Engineer: The target is the UPF0235 protein SAMN05428967_1923 from Hyphomicrobiales. Its site mixes charged, polar and greasy side chains across helix, strands and loops, so a nanobody has to cover hydrophobic surface without leaving buried polar groups unpartnered.

The target sequence is: MIDRQSCFRDVTDGVIVFVRLTPKSTKDAVEGVALAADRHAHLKVRVRAVPEDGKANAALEKLLAKELGVATGEVAVVSGATSRLKQIKILGDPHALASKLEALGSPKA

The starting nanobody is: QVQLVESGGGLVQAGGSLRLSCAASGFTVRNNAMGWYRQAPGKQRELVAAIRISGKTEYGDSVKGRFTISRGNAKNTVYLQMNSLSVEDTAVYYCARLFLFGYDPSDLEAVDYWGQGTQVTVSS

Modelled complex:
């Protein structure tokens, strides 16, 4: 049985979000969800920042903080610092964060 | 481990009511989109009802107004209340966990885990 995985997982103090980051892009944007080859879903994100000296990671954290309505200090890359595929810890109420992530990943919005 | 166990199916007369339950383990129902689907003999599996993390609900056209999806968050359970049943509602009913990111719940690609199903049979 092949099991799909959501692009986020609730934890006690927030959520872990699985992100596919495209740096050095023409815009900073959340672009929905894609399935990876392992059938794990990732939130697609573009940032203008270059992928050097943590700049793209910082831009990602700032963009997600803005989109989710949390302080930038509540958002941190916790895995994949040098990879396109990253895990992002976001502190807050897990239900509220999960609801906002659902809206960000939905088609029309 | 994710597990979805449906119960409450059985035989019911047309016009009657039935309540299905789906007990979940391995994840928190409140923090996930959930759905009910059904498959009648010789037909493709179709959406009956979905409930988003936000609480927003969606229903298949043929059940709208008669069926209600809800969550029992304290019991980590999803329910389907089925009223005014007719023979056309006879099917195996499946509980499902959804990841609605980029998918319409009527699209079976929205489902990331299926329950084993429970039979509902409506007699005339």
């Amino acid at each position: 049985m092949i099991d799909r995985q959501s692009c986020f997982r609730d934890v006690t103090d927030g959520v872990i979000v699985f992100v596919r980051l495209t740096p050095k892009s023409t815009k900073d944007a959340v672009e929905g969800v894609a399935l990876a080859a392992d059938r794990h879903a990732h939130l697609k994100v573009r940032v203008r920042a270059v992928p050097e000296d943590g700049k793209a990671n910082a831009a990602l954290e700032k963009l997600l903080a803005k989109e989710l309505g949390v302080a930038t200090g509540e958002v941190a890359v916790v895995s994949g610092a040098t990879s396109r595929l990253k895990q992002i810890k976001i502190l807050g109420d897990p239900h509220a964060l999960a609801s906002k992530l659902e809206a960000l990943g939905s088609p029309k919005a | 481990q994710v597990q979805l166990v449906e119960s409450g199916g059985g035989l019911v007369q047309a016009g009657g009511s039935l309540r299905l339950s789906c007990a979940a383990s391995g994840f928190t129902v409140r923090n996930n989109a959930m759905g009910w689907y059904r498959q009648a003999p010789g037909k493709q599996r179709e959406l009956v009802a979905a409930i988003r993390i936000s609480g927003k609900t969606e229903y298949g056209d043929s059940v709208k107004g008669r069926f209600t999806i809800s969550r029992g968050n304290a019991k980590n359970t999803v329910y389907l209340q089925m009223n005014s049943l007719s023979v056309e509602d006879t099917a195996v009913y499946y509980c499902a966990r959804l990841f609605l990111f980029g998918y319409d719940p009527s699209d079976l690609e929205a489902v990331d885990y299926w329950g084993q199903g429970t039979q509902v049979t409506v007699s005339s």

Analyst: All structures and binding outcomes here are computed predictions, with no assay behind them. Numbering is sequential along each chain and follows no antibody scheme. Each step modifies the best design so far, called the reference.

Engineer: Does a variant with R30Y in CDR1 and F99L in CDR3 retain, exceed or fall short of the starting design's binding?

Analyst: It is predicted to exceed it, and becomes the reference. Binder Y30 lies against target H95 and makes a backbone hydrogen bond to it, as arginine does. Leucine at binder position 99 keeps target R4 and S6 but trades L35 for Q5. This step alone cannot say which substitution helps.

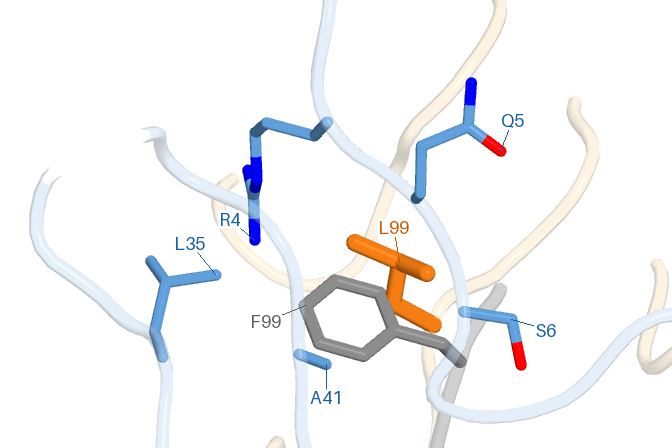
F99L is shown near target R4, Q5, S6 and L35, with the old side chain gray, the new one orange and target residues blue. Only one of the repeated predictions is pictured each time, with dashes for its possible hydrogen bonds; the text counts only contacts that most of the models share.

Engineer: What happens to binding with I53Y in CDR2 and L99E?

Analyst: It likely goes far down, and the model cannot place the variant reliably. In the reference, binder I53 rests on the target helix at A98, S99 and E102. Tyrosine may be too bulky there, or glutamate may be a poor substitute for leucine's nonpolar contact with the target's N-terminal loop.

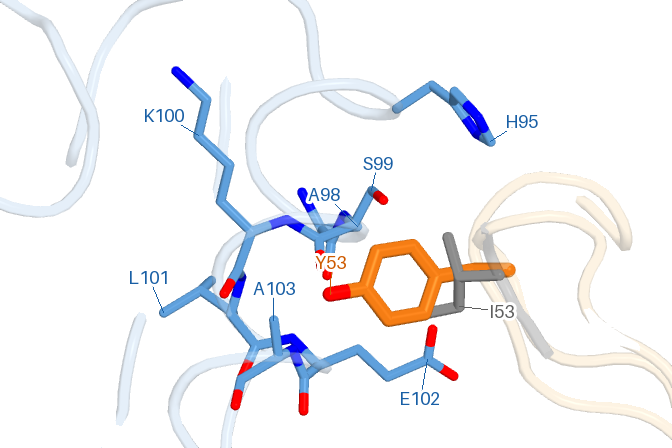
I53Y is laid onto the reference pose beside target A98, S99 and E102.

Engineer: What do Y103E and E109Q, both in CDR3, do to the interaction?

Analyst: They loosen it in the prediction. Binder position 103 only grazes target R4 with either side chain. Binder Q109 keeps the backbone hydrogen bond to R4 but loses glutamate's salt bridge. That loss could matter, though so could replacing the aromatic ring with a charge.

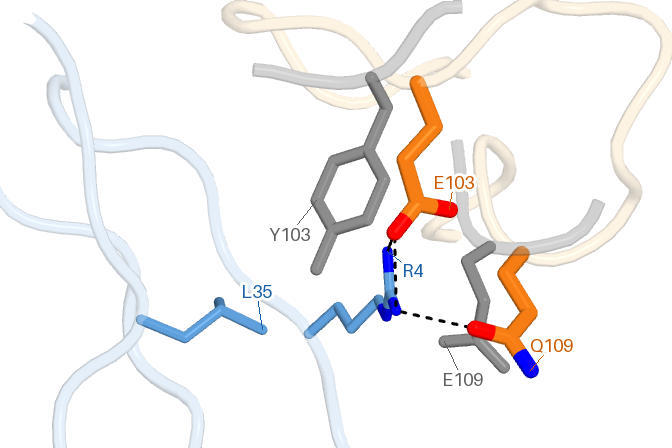
E109Q and Y103E are shown with target R4 and L35.

Engineer: Does R52D in CDR2, with F101L in CDR3, match, beat or trail the reference?

Analyst: Its predicted binding trails far behind, with no dependable pose. In the reference, binder R52 lies against target E102, where aspartate would put acid beside acid. Binder F101 contacts target C7, F8, V33 and E102, a largely hydrophobic patch that leucine may fill less well. Either substitution could be responsible.

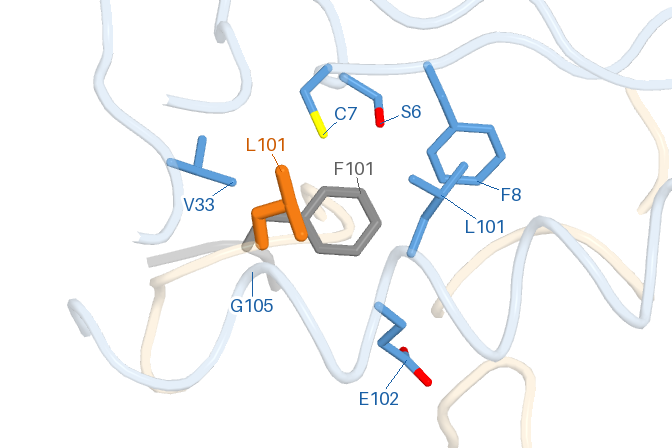
F101L is laid onto the reference pose among target C7, F8, V33 and E102.

Engineer: Where does binding go with N31R in CDR1 and L99Y?

Analyst: It likely drops sharply, and the placement becomes uncertain. Binder N31 hydrogen bonds to target D10 and H95 in the reference, an arrangement that a long arginine may be unable to reproduce. Tyrosine also adds bulk where leucine meets target R4, Q5 and S6, so the cause is unresolved.

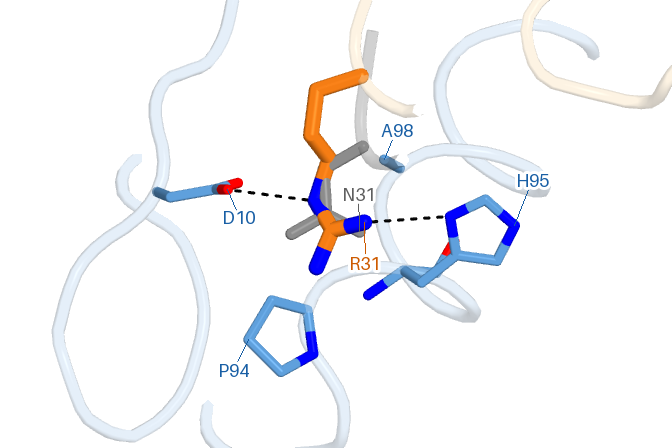
N31R is shown with target D10, P94, H95 and A98.

Engineer: What does L99F alone do to the interaction?

Analyst: It tightens the modelled interaction and is carried forward. The restored phenylalanine touches target R4 and A41, where leucine touches R4, Q5 and S6. A flat ring may suit this surface better, and the gain comes even though binder E109 loses its salt bridge to R4. The new reference differs from the start only by R30Y, which points to tyrosine as the source of the first step's gain.

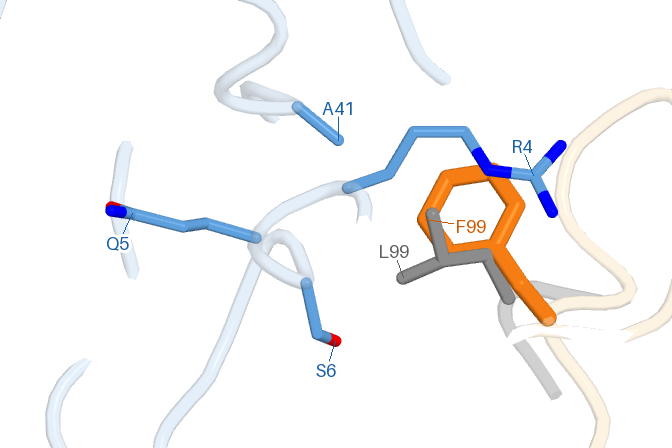
L99F is shown with target R4, Q5, S6 and A41.

Engineer: Does N31R by itself retain, exceed or fall short of this reference's binding?

Analyst: It falls far short in the prediction, and no reliable pose emerges. Arginine might look like a natural partner for target D10, but asparagine's compact amide can both donate and accept hydrogen bonds, and it links D10 with target H95. Fit seems to matter more than opposite charge here.

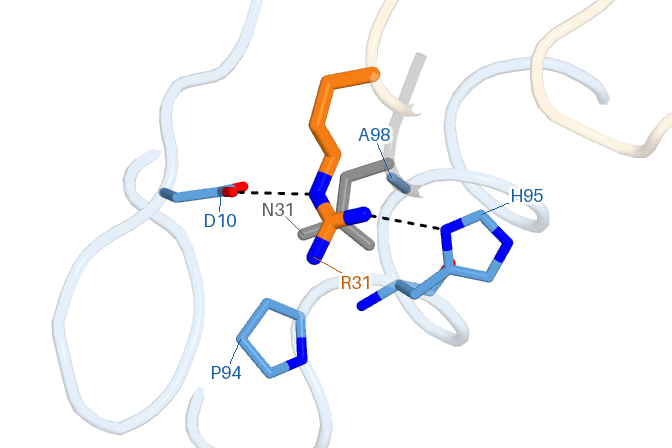
N31R is shown beside target D10 and H95.

Engineer: What happens to binding with Y30T?

Analyst: It likely falls steeply, leaving no trustworthy placement. Threonine could in principle make the same backbone hydrogen bond to target H95. Its short, branched side chain, however, probably cannot cover the histidine as the longer tyrosine and arginine do.

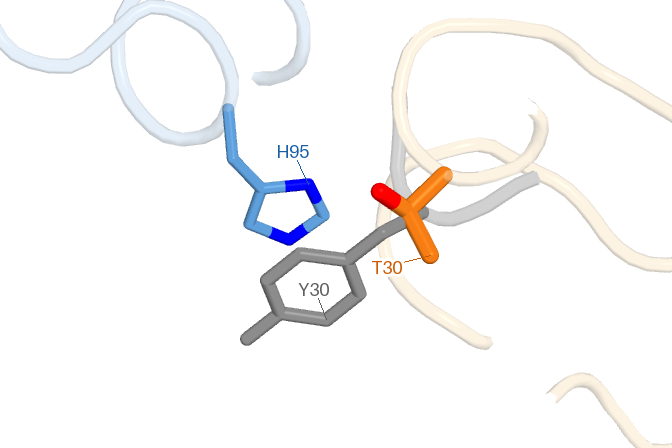
Y30T is shown with target H95.

Engineer: What does R52G do to the interaction?

Analyst: It is predicted to loosen it greatly, with no settled pose. Glycine removes the side chain that lies against target E102, along with a positive charge near that acid. It may also make CDR2 too flexible to hold its neighbours in position.

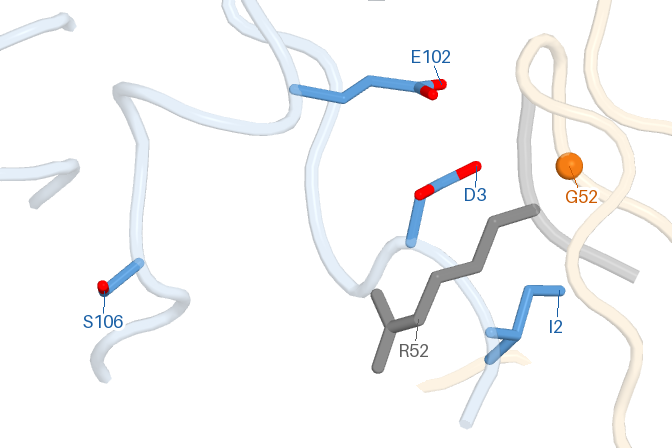
R52G is shown with target I2, D3, E102 and S106.

Engineer: Does I53T with Y103K equal, surpass or fall below the reference?

Analyst: Its computed binding falls far below, and its contacts cannot be assigned reliably. Threonine keeps isoleucine's branching but offers less hydrocarbon to the target helix. Lysine puts a positive charge at a position that brushes target R4. Both are plausible costs, and the pair does not separate them.

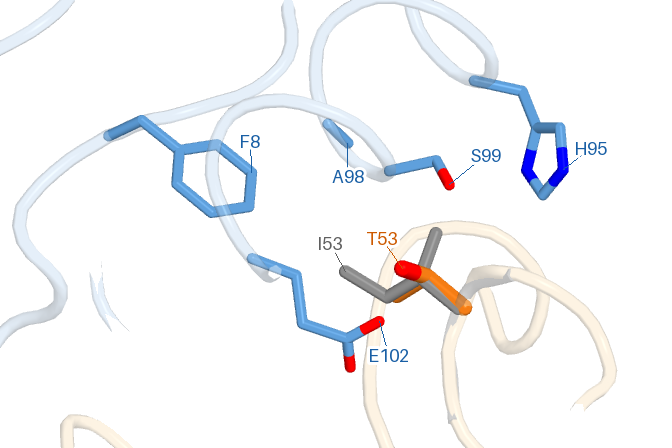
I53T is laid onto the reference pose near target F8, A98, S99 and E102.

Engineer: How does binding respond to R52Y?

Analyst: It likely goes down, so arginine stays. Tyrosine still meets target E102 and also reaches target A109. Elsewhere, binder K56 gains a hydrogen bond to the backbone of target K108, and binder L100 gains a backbone hydrogen bond to target S106. These additions do not explain a decline. Perhaps tyrosine supplies the bulk that glycine lacks, but misses arginine's attraction to the acid.

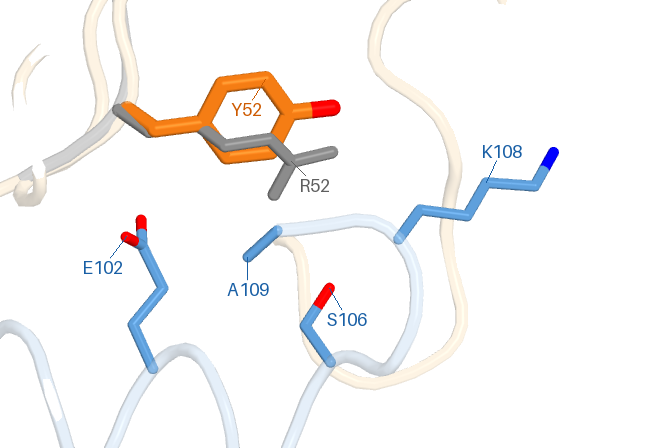
R52Y is shown with target E102, S106, K108 and A109.

Engineer: What do E109Q and D112Q in CDR3 do to the interaction?

Analyst: They tighten it in the model, and both enter the reference. Binder D112 forms a salt bridge with target R4 but also sits near the like charge of target D3. Glutamine gives up both and hydrogen bonds to the backbone of R4. Binder position 109 keeps its backbone hydrogen bond to R4, now with no salt bridge to lose, and binder F99 gains contact with target S6. Relief of repulsion is a reasonable explanation, though neither substitution is tested alone.

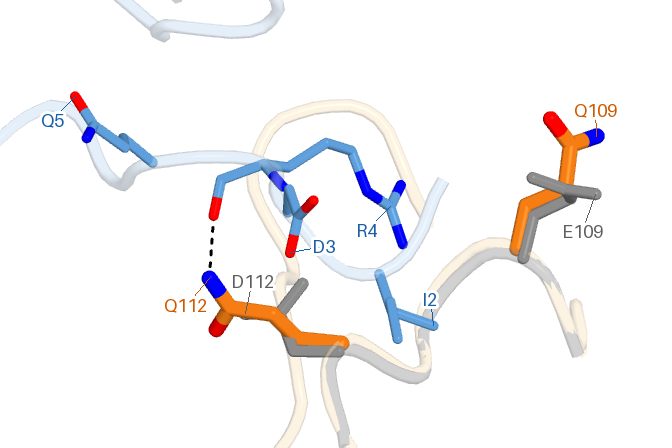
D112Q and E109Q are shown with target I2, D3, R4 and Q5.

Engineer: Does I53L, with G102E in CDR3, retain, exceed or fall short of that binding?

Analyst: It is expected to fall far short, with no convincing pose. Leucine is as greasy as isoleucine but branches differently, which could spoil the fit on the target helix. Binder G102 only skims target P107, yet glutamate there adds bulk and charge and may restrict a turn that glycine permits.

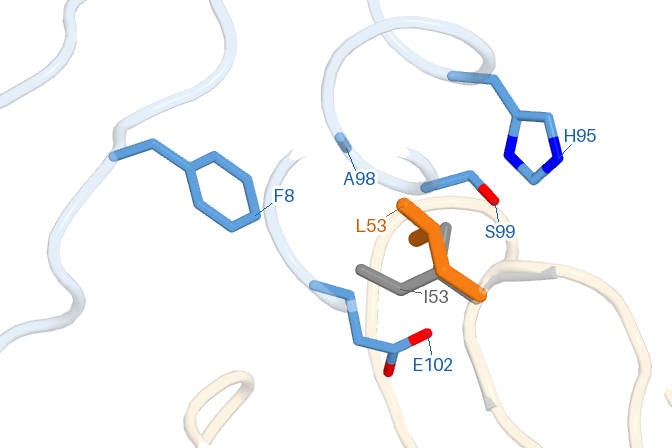
I53L is laid onto the reference pose near target A98, S99 and E102.

Engineer: What happens to binding when R52Y is paired with I53N?

Analyst: It likely goes far down, and the binder has no clear placement. R52Y alone costs less on the previous reference, so asparagine probably adds to the damage, by putting a polar amide where isoleucine lies on target A98, S99 and E102.

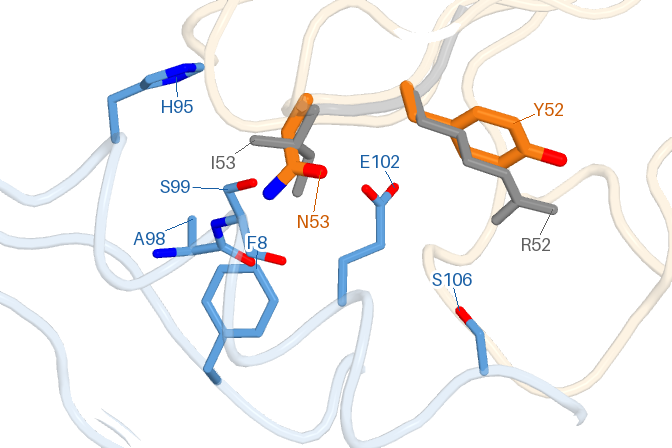
I53N and R52Y are laid onto the reference pose near target A98, S99, E102 and S106.

Engineer: What does N31R do to the interaction now that the glutamines are present?

Analyst: It again loosens the predicted interaction severely, leaving the pose uncertain. The changes in CDR3 apparently cannot make up for losing asparagine's hydrogen bonds and close fit with target D10 and H95.

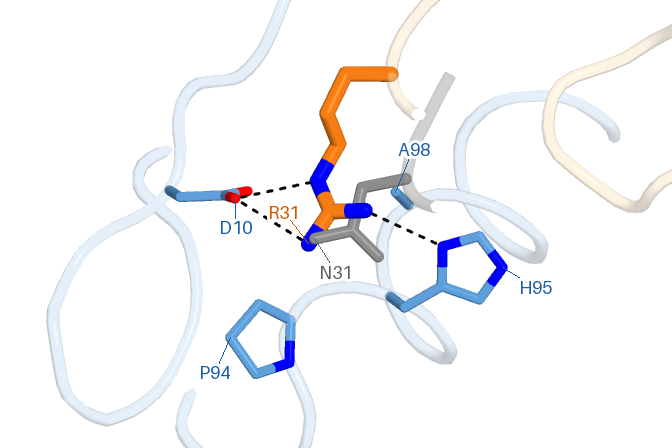
N31R is shown among target D10, P94, H95 and A98.

Engineer: Does Y30R match, beat or trail the reference?

Analyst: It trails in predicted binding. Both residues lie against target H95 and keep the backbone hydrogen bond, so the contacts do not distinguish them. An aromatic ring may simply be the better surface for histidine, with arginine a partial substitute and threonine a poor one.

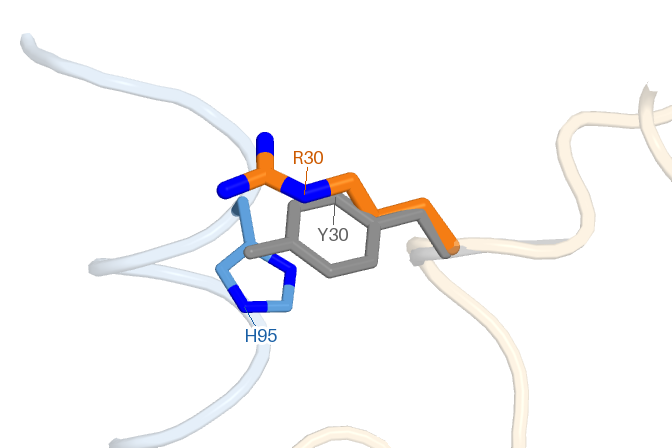
Y30R is shown with target H95.

Engineer: What happens to binding with Y30F, plus A110V in CDR3?

Analyst: It likely goes down. Phenylalanine preserves the contacts with target H95, while valine loses alanine's faint touch on target R4. Binder F99 loses R4 and gains target V33, binder V111 loses its backbone hydrogen bond to R4, and binder I53 gains target F8. A poorer hold on R4 may be the cost, but the missing tyrosine hydroxyl cannot be excluded.

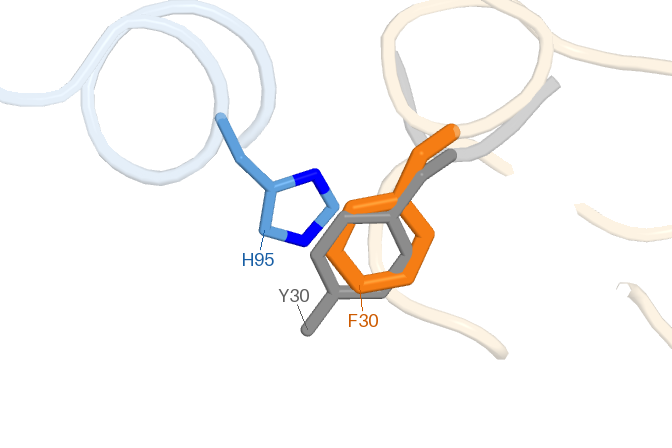
Y30F is shown with target H95.

Engineer: Which design ranks highest overall?

Analyst: The one carrying R30Y, E109Q and D112Q. Its predicted binding is far better than the start's, and its interface is modelled with moderate confidence.

Its sequence is: QVQLVESGGGLVQAGGSLRLSCAASGFTVYNNAMGWYRQAPGKQRELVAAIRISGKTEYGDSVKGRFTISRGNAKNTVYLQMNSLSVEDTAVYYCARLFLFGYDPSDLQAVQYWGQGTQVTVSS

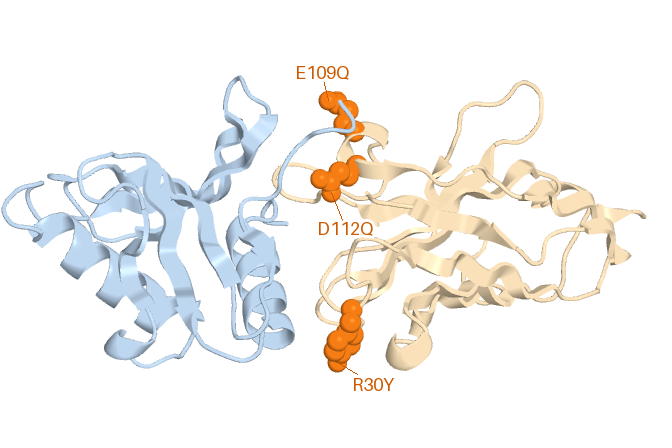
The whole final complex is shown with the target pale blue, the binder pale orange and the side chains that differ from the start as orange spheres.

Engineer: What does this target want from a binder?

Analyst: In CDR1, the predictions favor tyrosine at 30 against target H95 and asparagine at 31 between target D10 and H95. In CDR2, they favor arginine at 52 beside target E102 and isoleucine at 53 on the helix. In CDR3, they favor phenylalanine at 99 against target R4, S6 and A41, and at 101 on the patch around target C7, F8 and V33. Binder Q109, V111 and Q112 hold target R4 through hydrogen bonds involving backbone, with the neutral amides preferred as a pair over acids.

The clearest things to avoid in the binder are threonine at 30, arginine at 31 and glycine at 52. Every variant that replaces binder I53 or F101 also fares far worse, though always alongside another substitution, so the cautious reading of the predictions is to keep both hydrophobic side chains as they are.